# Fitting a nanobody to an acidic helical surface

A surface that mixes acidic and hydrophobic side chains makes conflicting demands on a binder. Covering its hydrocarbon is favorable, but stripping water from the neighboring carboxylates is costly unless they receive new polar partners. The target here, a carrier domain-containing protein from Actinomycetes, presented such a surface on its helices and adjoining loops.

Target sequence: MTPQQAHRMVTDALRRIAPDIDVNQIHSDEDLRDAGQLDSLDFLSFVELLSTDSGVRIDEDDYPALGSIAAAVDFLCDRSASHDRLTTPPSD

Starting nanobody: QLQLVESGGGLVQAGGSLRLSCTASGSMPFMGWFRQGPGKEREFVAVISLNIGLKYYVDSVKGRFTISRDNAKNTLYLQMNSLKSEDTAVYYCAALENLVSRNFYWGKGTRVTVSS

Backbone model:
Amino acid sequence: MTPQQAHRMVTDALRRIAPDIDVNQIHSDEDLRDAGQLDSLDFLSFVELLSTDSGVRIDEDDYPALGSIAAAVDFLCDRSASHDRLTTPPSD
Amino acid sequence: QLQLVESGGGLVQAGGSLRLSCTASGSMPFMGWFRQGPGKEREFVAVISLNIGLKYYVDSVKGRFTISRDNAKNTLYLQMNSLKSEDTAVYYCAALENLVSRNFYWGKGTRVTVSS
């Protein structure tokens, strides 16, 4: 996917888990959990939405790579450019 | 109302293992384990997303505890290995219908005591 598509996906996910968040006020390299005041359940929901919407498999070892908007955008672009998008359908 | 029933608690020596079970009367998007040690507030231990099986653990239990679910039995498990005295607590099964509202459903708890 393009960086613009990934950015939209990341910011939409943030708005869904924290409706009061103003994503325009978060610097792209800022720690997401601190900037959005996200707890463990919020973060897990964020990761689930990204995995579901992108079709990219995400595991616990990947969580550090999802620590900021910029990092999450890069992660989605890198993983969707590989085979993961085509070989790992959503759970069904 | 959703009902959660925990089992599997007991007395175990440090370094030992226990497996907790939680049987639920229905399904929820998220289920997990919390614990309350003596004189402490209830704290998060582990959670699993039931849609895609994503897991998240508190740092102090990573690599030692494993959360899992048997969808056919509506049963949540917590496998606890390499137990430490710090793990002594009442362990509560929890289910969360909606993360925004934070309406938790709680079990009655099961006591785990780790002796040194």

All structures were computed, and each outcome came from comparing predicted interfaces, with nothing measured. Residues are numbered sequentially along each chain, without an antibody numbering scheme.

## The nanobody's binding face

The first design changed binder Val47 to Ser and Arg102 to Ala. Neither had assignable contacts, because the starting nanobody could not be placed reliably on the target. Predicted binding was reduced. The placement remained uncertain and offered no explanation.

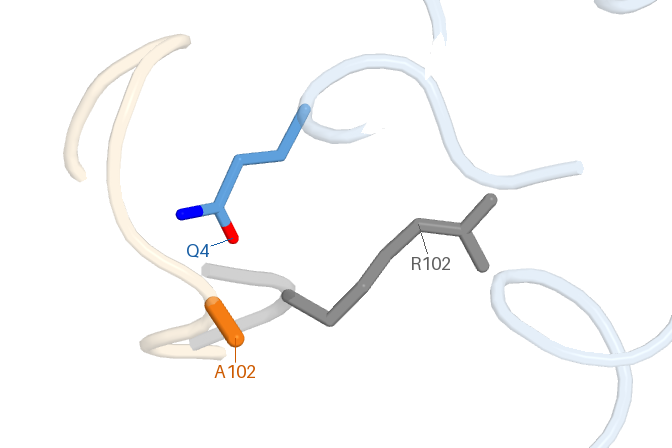
Binder Arg102 to Ala is shown with target Gln4, the old binder overlaid on the new pose (old side chain gray, new orange, target residues blue). Each close-up shows one of several predicted models, with close polar atoms joined by dashes; the text counts only contacts that most of the models share.

The second design, again made from the start, changed binder Leu54 to Arg, putting a positive charge in place of a hydrocarbon with unknown partners. It was a poorer predicted binder, and it too lacked a dependable orientation.

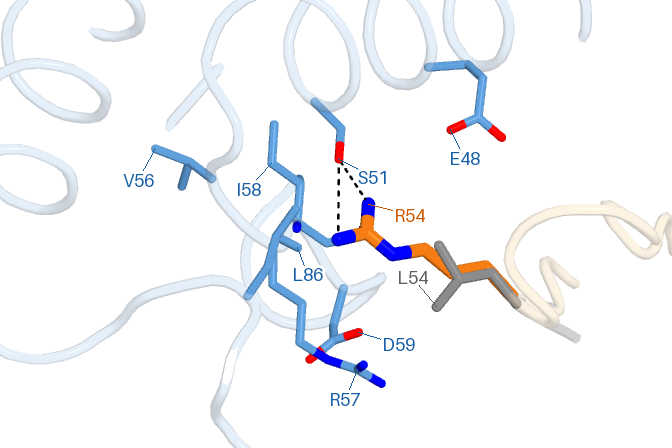
Binder Leu54 to Arg is shown with target Glu48, Ser51, Arg57 and Asp59, the old binder overlaid on the new pose.

Changing binder Ile52 to Gln and Leu54 to Glu made the same loop of the starting nanobody more polar. This design was predicted to bind more weakly, with no trustworthy contacts to say why. The start remained the best design so far.

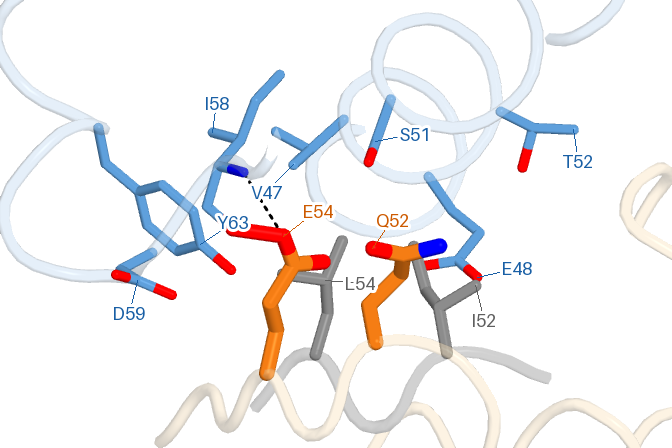
Binder Ile52 to Gln and Leu54 to Glu are shown with target Val47, Glu48, Ser51 and Tyr63.

## Around target Glu48 and Glu60

The fourth design changed binder Phe30 to His, replacing a nonpolar ring of uncertain contacts with a polar one. Predicted binding was improved, and the change was kept. The complex now had a defined arrangement, in which His30 lay against target Glu48 and hydrogen-bonded to it. Histidine probably suited this carboxylate because its ring can donate a hydrogen bond, which phenylalanine's cannot.

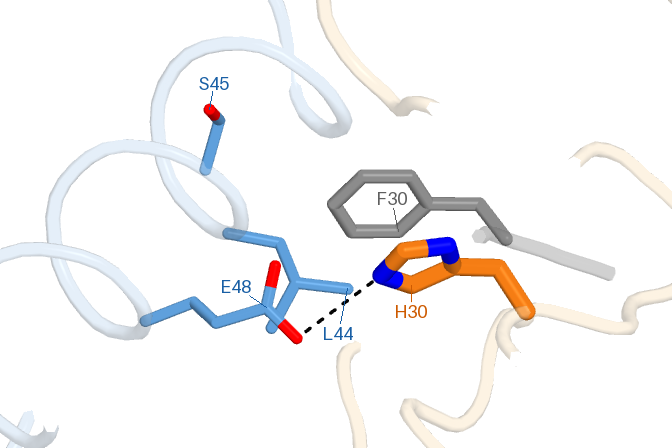
Binder Phe30 to His is shown with target Leu44, Ser45 and Glu48.

Binder Lys55 rested on target Glu60 and made a backbone hydrogen bond to target Tyr63. Changing Lys55 to Met left predicted binding essentially unchanged, and lysine was retained. Methionine preserved both contacts, suggesting that the lysine's charge had contributed little.

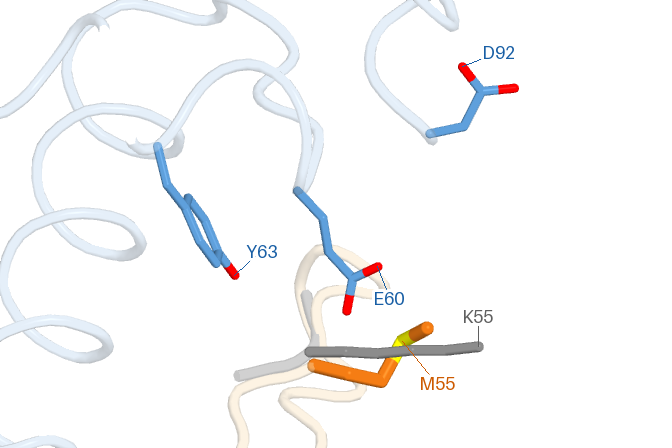
Binder Lys55 to Met is shown with target Glu60 and Tyr63.

The next change, binder Ile52 to Phe, replaced a side chain that touched target Glu48. The predicted gain was large, making this the best design so far. Phe52 covered target Ser51 as well as Glu48, and binder Lys55 acquired a backbone hydrogen bond to target Glu60. The broad ring may have fitted the helix better and settled the neighboring backbone.

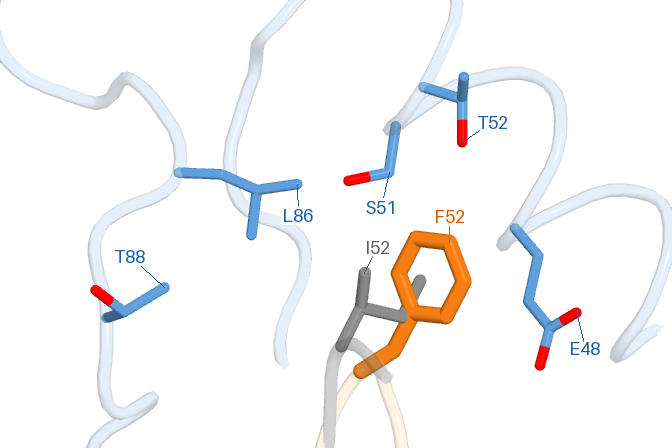
Binder Ile52 to Phe is shown with target Glu48, Ser51 and Thr52.

The seventh design changed binder Lys55 to Arg and Val100 to Ile. The lysine had contacted target Glu60 and Tyr63, and the valine target Ile17. This design was predicted to bind more tightly, and both changes were carried forward. Arg55 kept the earlier contacts and added a salt bridge to Glu60, while Ile100 stayed against Ile17. Either the charge pair or the larger hydrophobic side chain could have been responsible.

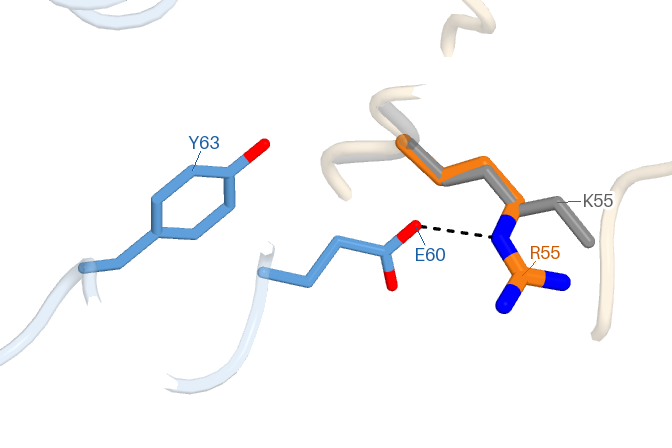
Binder Lys55 to Arg is shown with target Glu60 and Tyr63.

Changing binder Phe52 to Asp put a short acid where the ring had covered target Glu48 and Ser51. The result was a far poorer predicted binder and was set aside. Asp52 made a backbone hydrogen bond to target Arg57 but brought its negative charge close to Glu48, and binder Arg55 lost its backbone bond to target Glu60. Repulsion probably compounded the loss of packing.

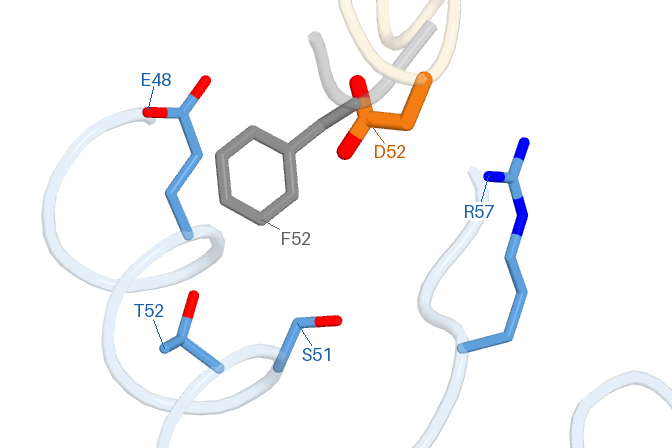
Binder Phe52 to Asp is shown with target Glu48, Ser51 and Arg57.

The ninth design changed binder Phe52 to Leu, exchanging the same ring for an aliphatic group. Predicted binding was reduced, so phenylalanine stayed. Like the original isoleucine, Leu52 reached target Glu48 but not Ser51. Binder Leu54 traded target Tyr63 for Glu48, and binder Arg55 again lost its backbone bond to target Glu60. Hydrophobicity alone was apparently no substitute for the ring's size and shape.

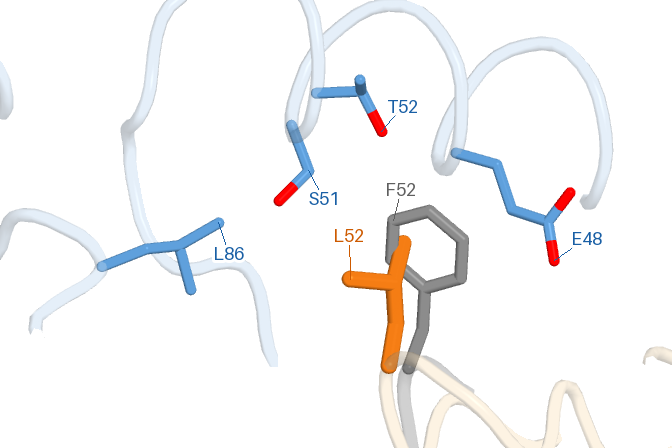
Binder Phe52 to Leu is shown with target Glu48, Ser51 and Thr52.

Binder Ser49 hydrogen-bonded to target Glu48, which binder Phe52 also touched. Changing Ser49 to Asn together with Phe52 to Leu gave a predicted loss against the best design so far. Asn49 kept the hydrogen bond and added packing on Glu48, but binder Leu54 left target Asp59 and Tyr63. The asparagine evidently did not compensate for the missing ring.

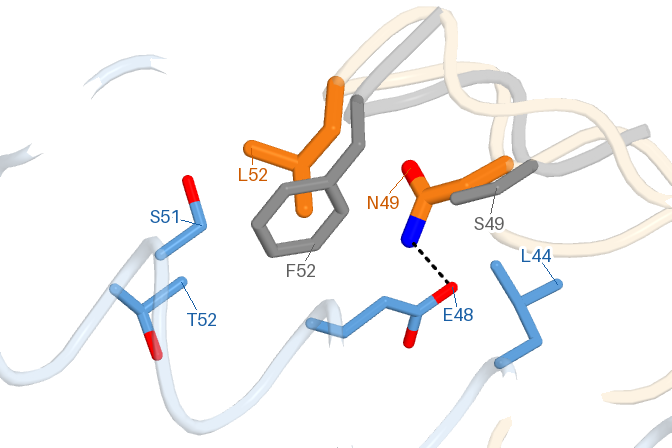
Binder Ser49 to Asn and Phe52 to Leu are shown with target Leu44, Glu48 and Ser51.

Another design paired binder Phe52 to Leu with Arg55 to Lys, altering the ring over target Glu48 and Ser51 and the salt-bridge partner of target Glu60. It was predicted to bind more weakly and was not kept. Lys55 held only its backbone bond to target Tyr63, and Leu52 again missed Ser51. Since leucine alone had produced a predicted loss, the lysine's share was unclear.

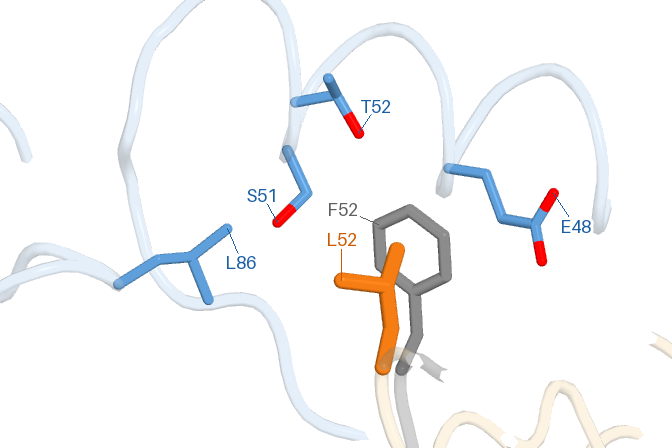
Binder Phe52 to Leu is shown with target Glu48, Ser51 and Thr52.

## The hydrophobic patch and its rim

Binder Phe104 lay against target Leu41. When Phe104 was changed to Tyr, predicted binding stayed about the same, and phenylalanine was retained. The tyrosine made the same contact, so its hydroxyl seemed tolerated but unused.

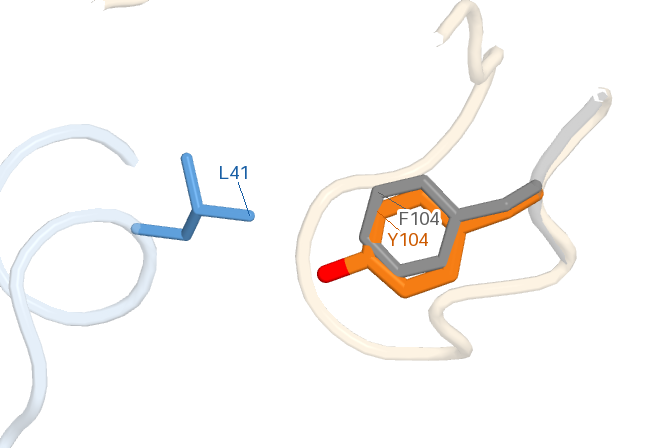
Binder Phe104 to Tyr is shown with target Leu41.

The thirteenth design changed binder His30 to Lys and Tyr56 to Gln. The histidine had engaged target Glu48, while the tyrosine hydrogen-bonded to target Arg33 and nestled against target Ser40, Phe43 and Tyr63. Predicted binding was greatly reduced. Lys30 formed a salt bridge with Glu48, but Gln56 touched only Ser40. The lost aromatic contacts plausibly outweighed the new charge pair, although removing the histidine may also have mattered.

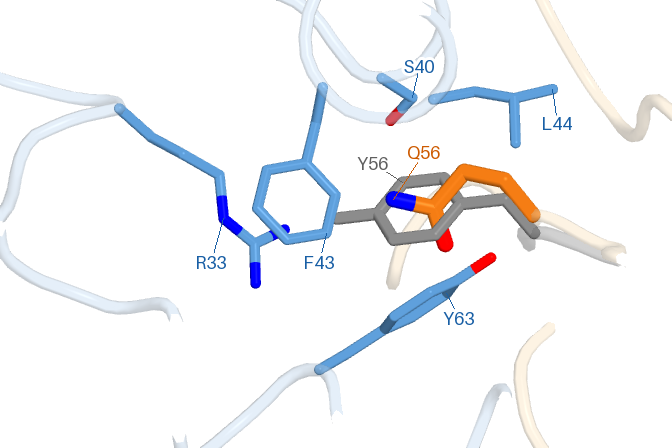
Binder Tyr56 to Gln is shown with target Arg33, Ser40, Phe43 and Tyr63.

Binder Gly53 only grazed target Glu60, whereas binder Leu54 sat among target Leu44, Val47, Asp59 and Tyr63. Changing Gly53 to Thr and Leu54 to Met was expected to hurt binding substantially. Thr53 met target Arg57, and Met54 kept only Leu44. Elsewhere, binder His30 lost its packing and binder Ser49 its hydrogen bond with target Glu48, and binder Val47 left target Leu41. Either change might have shifted how the loop was seated.

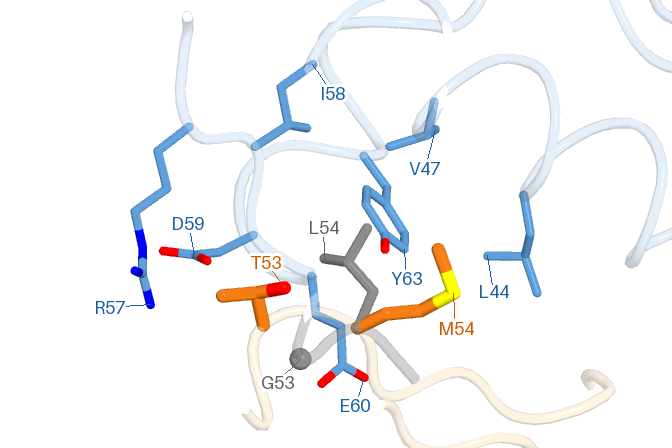
Binder Gly53 to Thr and Leu54 to Met are shown with target Leu44, Val47, Arg57 and Tyr63.

The next design combined binder Tyr56 to Ser with Leu99 to Met. The tyrosine had spanned target Arg33, Ser40, Phe43 and Tyr63, and the leucine had covered target Leu44 and Ser45. A large predicted loss followed. Ser56 scarcely reached Ser40, and Met99 exchanged Leu44 for target Leu41. Both designs lacking Tyr56 thus pointed to its importance, though neither isolated it.

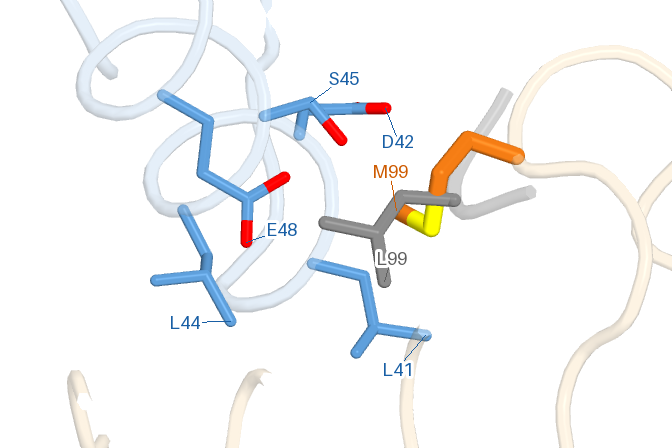
Binder Leu99 to Met is shown with target Leu41, Leu44 and Ser45.

Changing binder His30 to Asn and Ile100 to Gln placed amides where the old side chains had met target Glu48 and Ile17, respectively. This design was predicted to bind far more weakly. Asn30 made only marginal contact with Glu48, and binder Arg55 lost its backbone bond to target Glu60. Gln100 stayed on Ile17 and hydrogen-bonded to the backbone of target Arg16. Losing the histidine's contacts was a likely cause, but a cost from the polar glutamine could not be excluded.

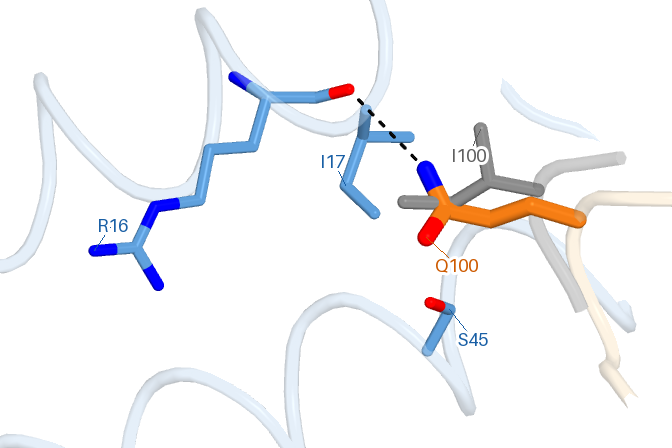
Binder Ile100 to Gln is shown with target Arg16, Ile17 and Ser45.

Changing binder Phe104 to Trp enlarged the ring resting on target Leu41. It gave a much poorer predicted binder. Trp104 still touched Leu41, so the contacts did not explain the result. Given that tyrosine was tolerated, the indole may have been too bulky.

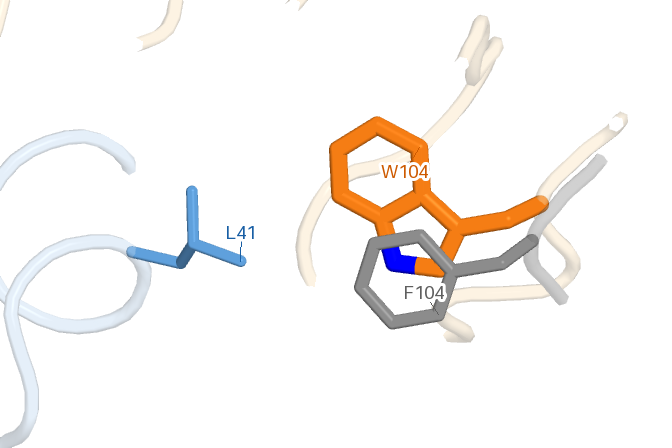
Binder Phe104 to Trp is shown with target Leu41.

## The interface as a whole

The seventh design was the best overall, carrying Phe30 to His, Ile52 to Phe, Lys55 to Arg and Val100 to Ile. It was a far better predicted binder than the start, with a confidently modelled interface.

Final nanobody: QLQLVESGGGLVQAGGSLRLSCTASGSMPHMGWFRQGPGKEREFVAVISLNFGLRYYVDSVKGRFTISRDNAKNTLYLQMNSLKSEDTAVYYCAALENLISRNFYWGKGTRVTVSS

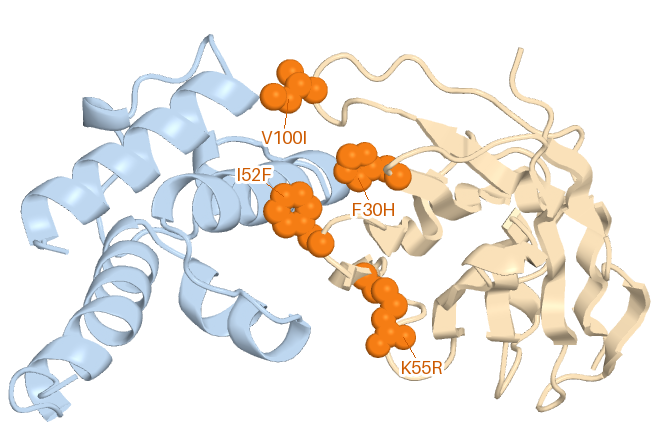
The final complex is shown with the target pale blue, the binder pale orange and the side chains that differ from the start as orange spheres.

The predictions favored hydrophobic cover for target Leu41 and Leu44, supplied by binder Phe44, Val47, Leu54, Leu99 and Phe104, with binder Ile100 on target Ile17. They also favored tyrosine at binder position 56, combining aromatic packing with a hydrogen bond to target Arg33. The surrounding acids had polar partners: binder His30 and Ser49 hydrogen-bonded to target Glu48, binder Arg55 paired with target Glu60, and binder Arg102 with target Asp39 and Asp42.

The clearest predicted preferences, each isolated by a single change, were for a hydrogen-bonding histidine at binder position 30 and an aromatic ring at 52. The predictions argued against an acid or a smaller aliphatic group at 52, arginine at 54 and tryptophan at 104. Less directly, through paired changes, they also disfavored replacing binder Tyr56 with a smaller polar residue or disturbing binder Gly53 and Leu54.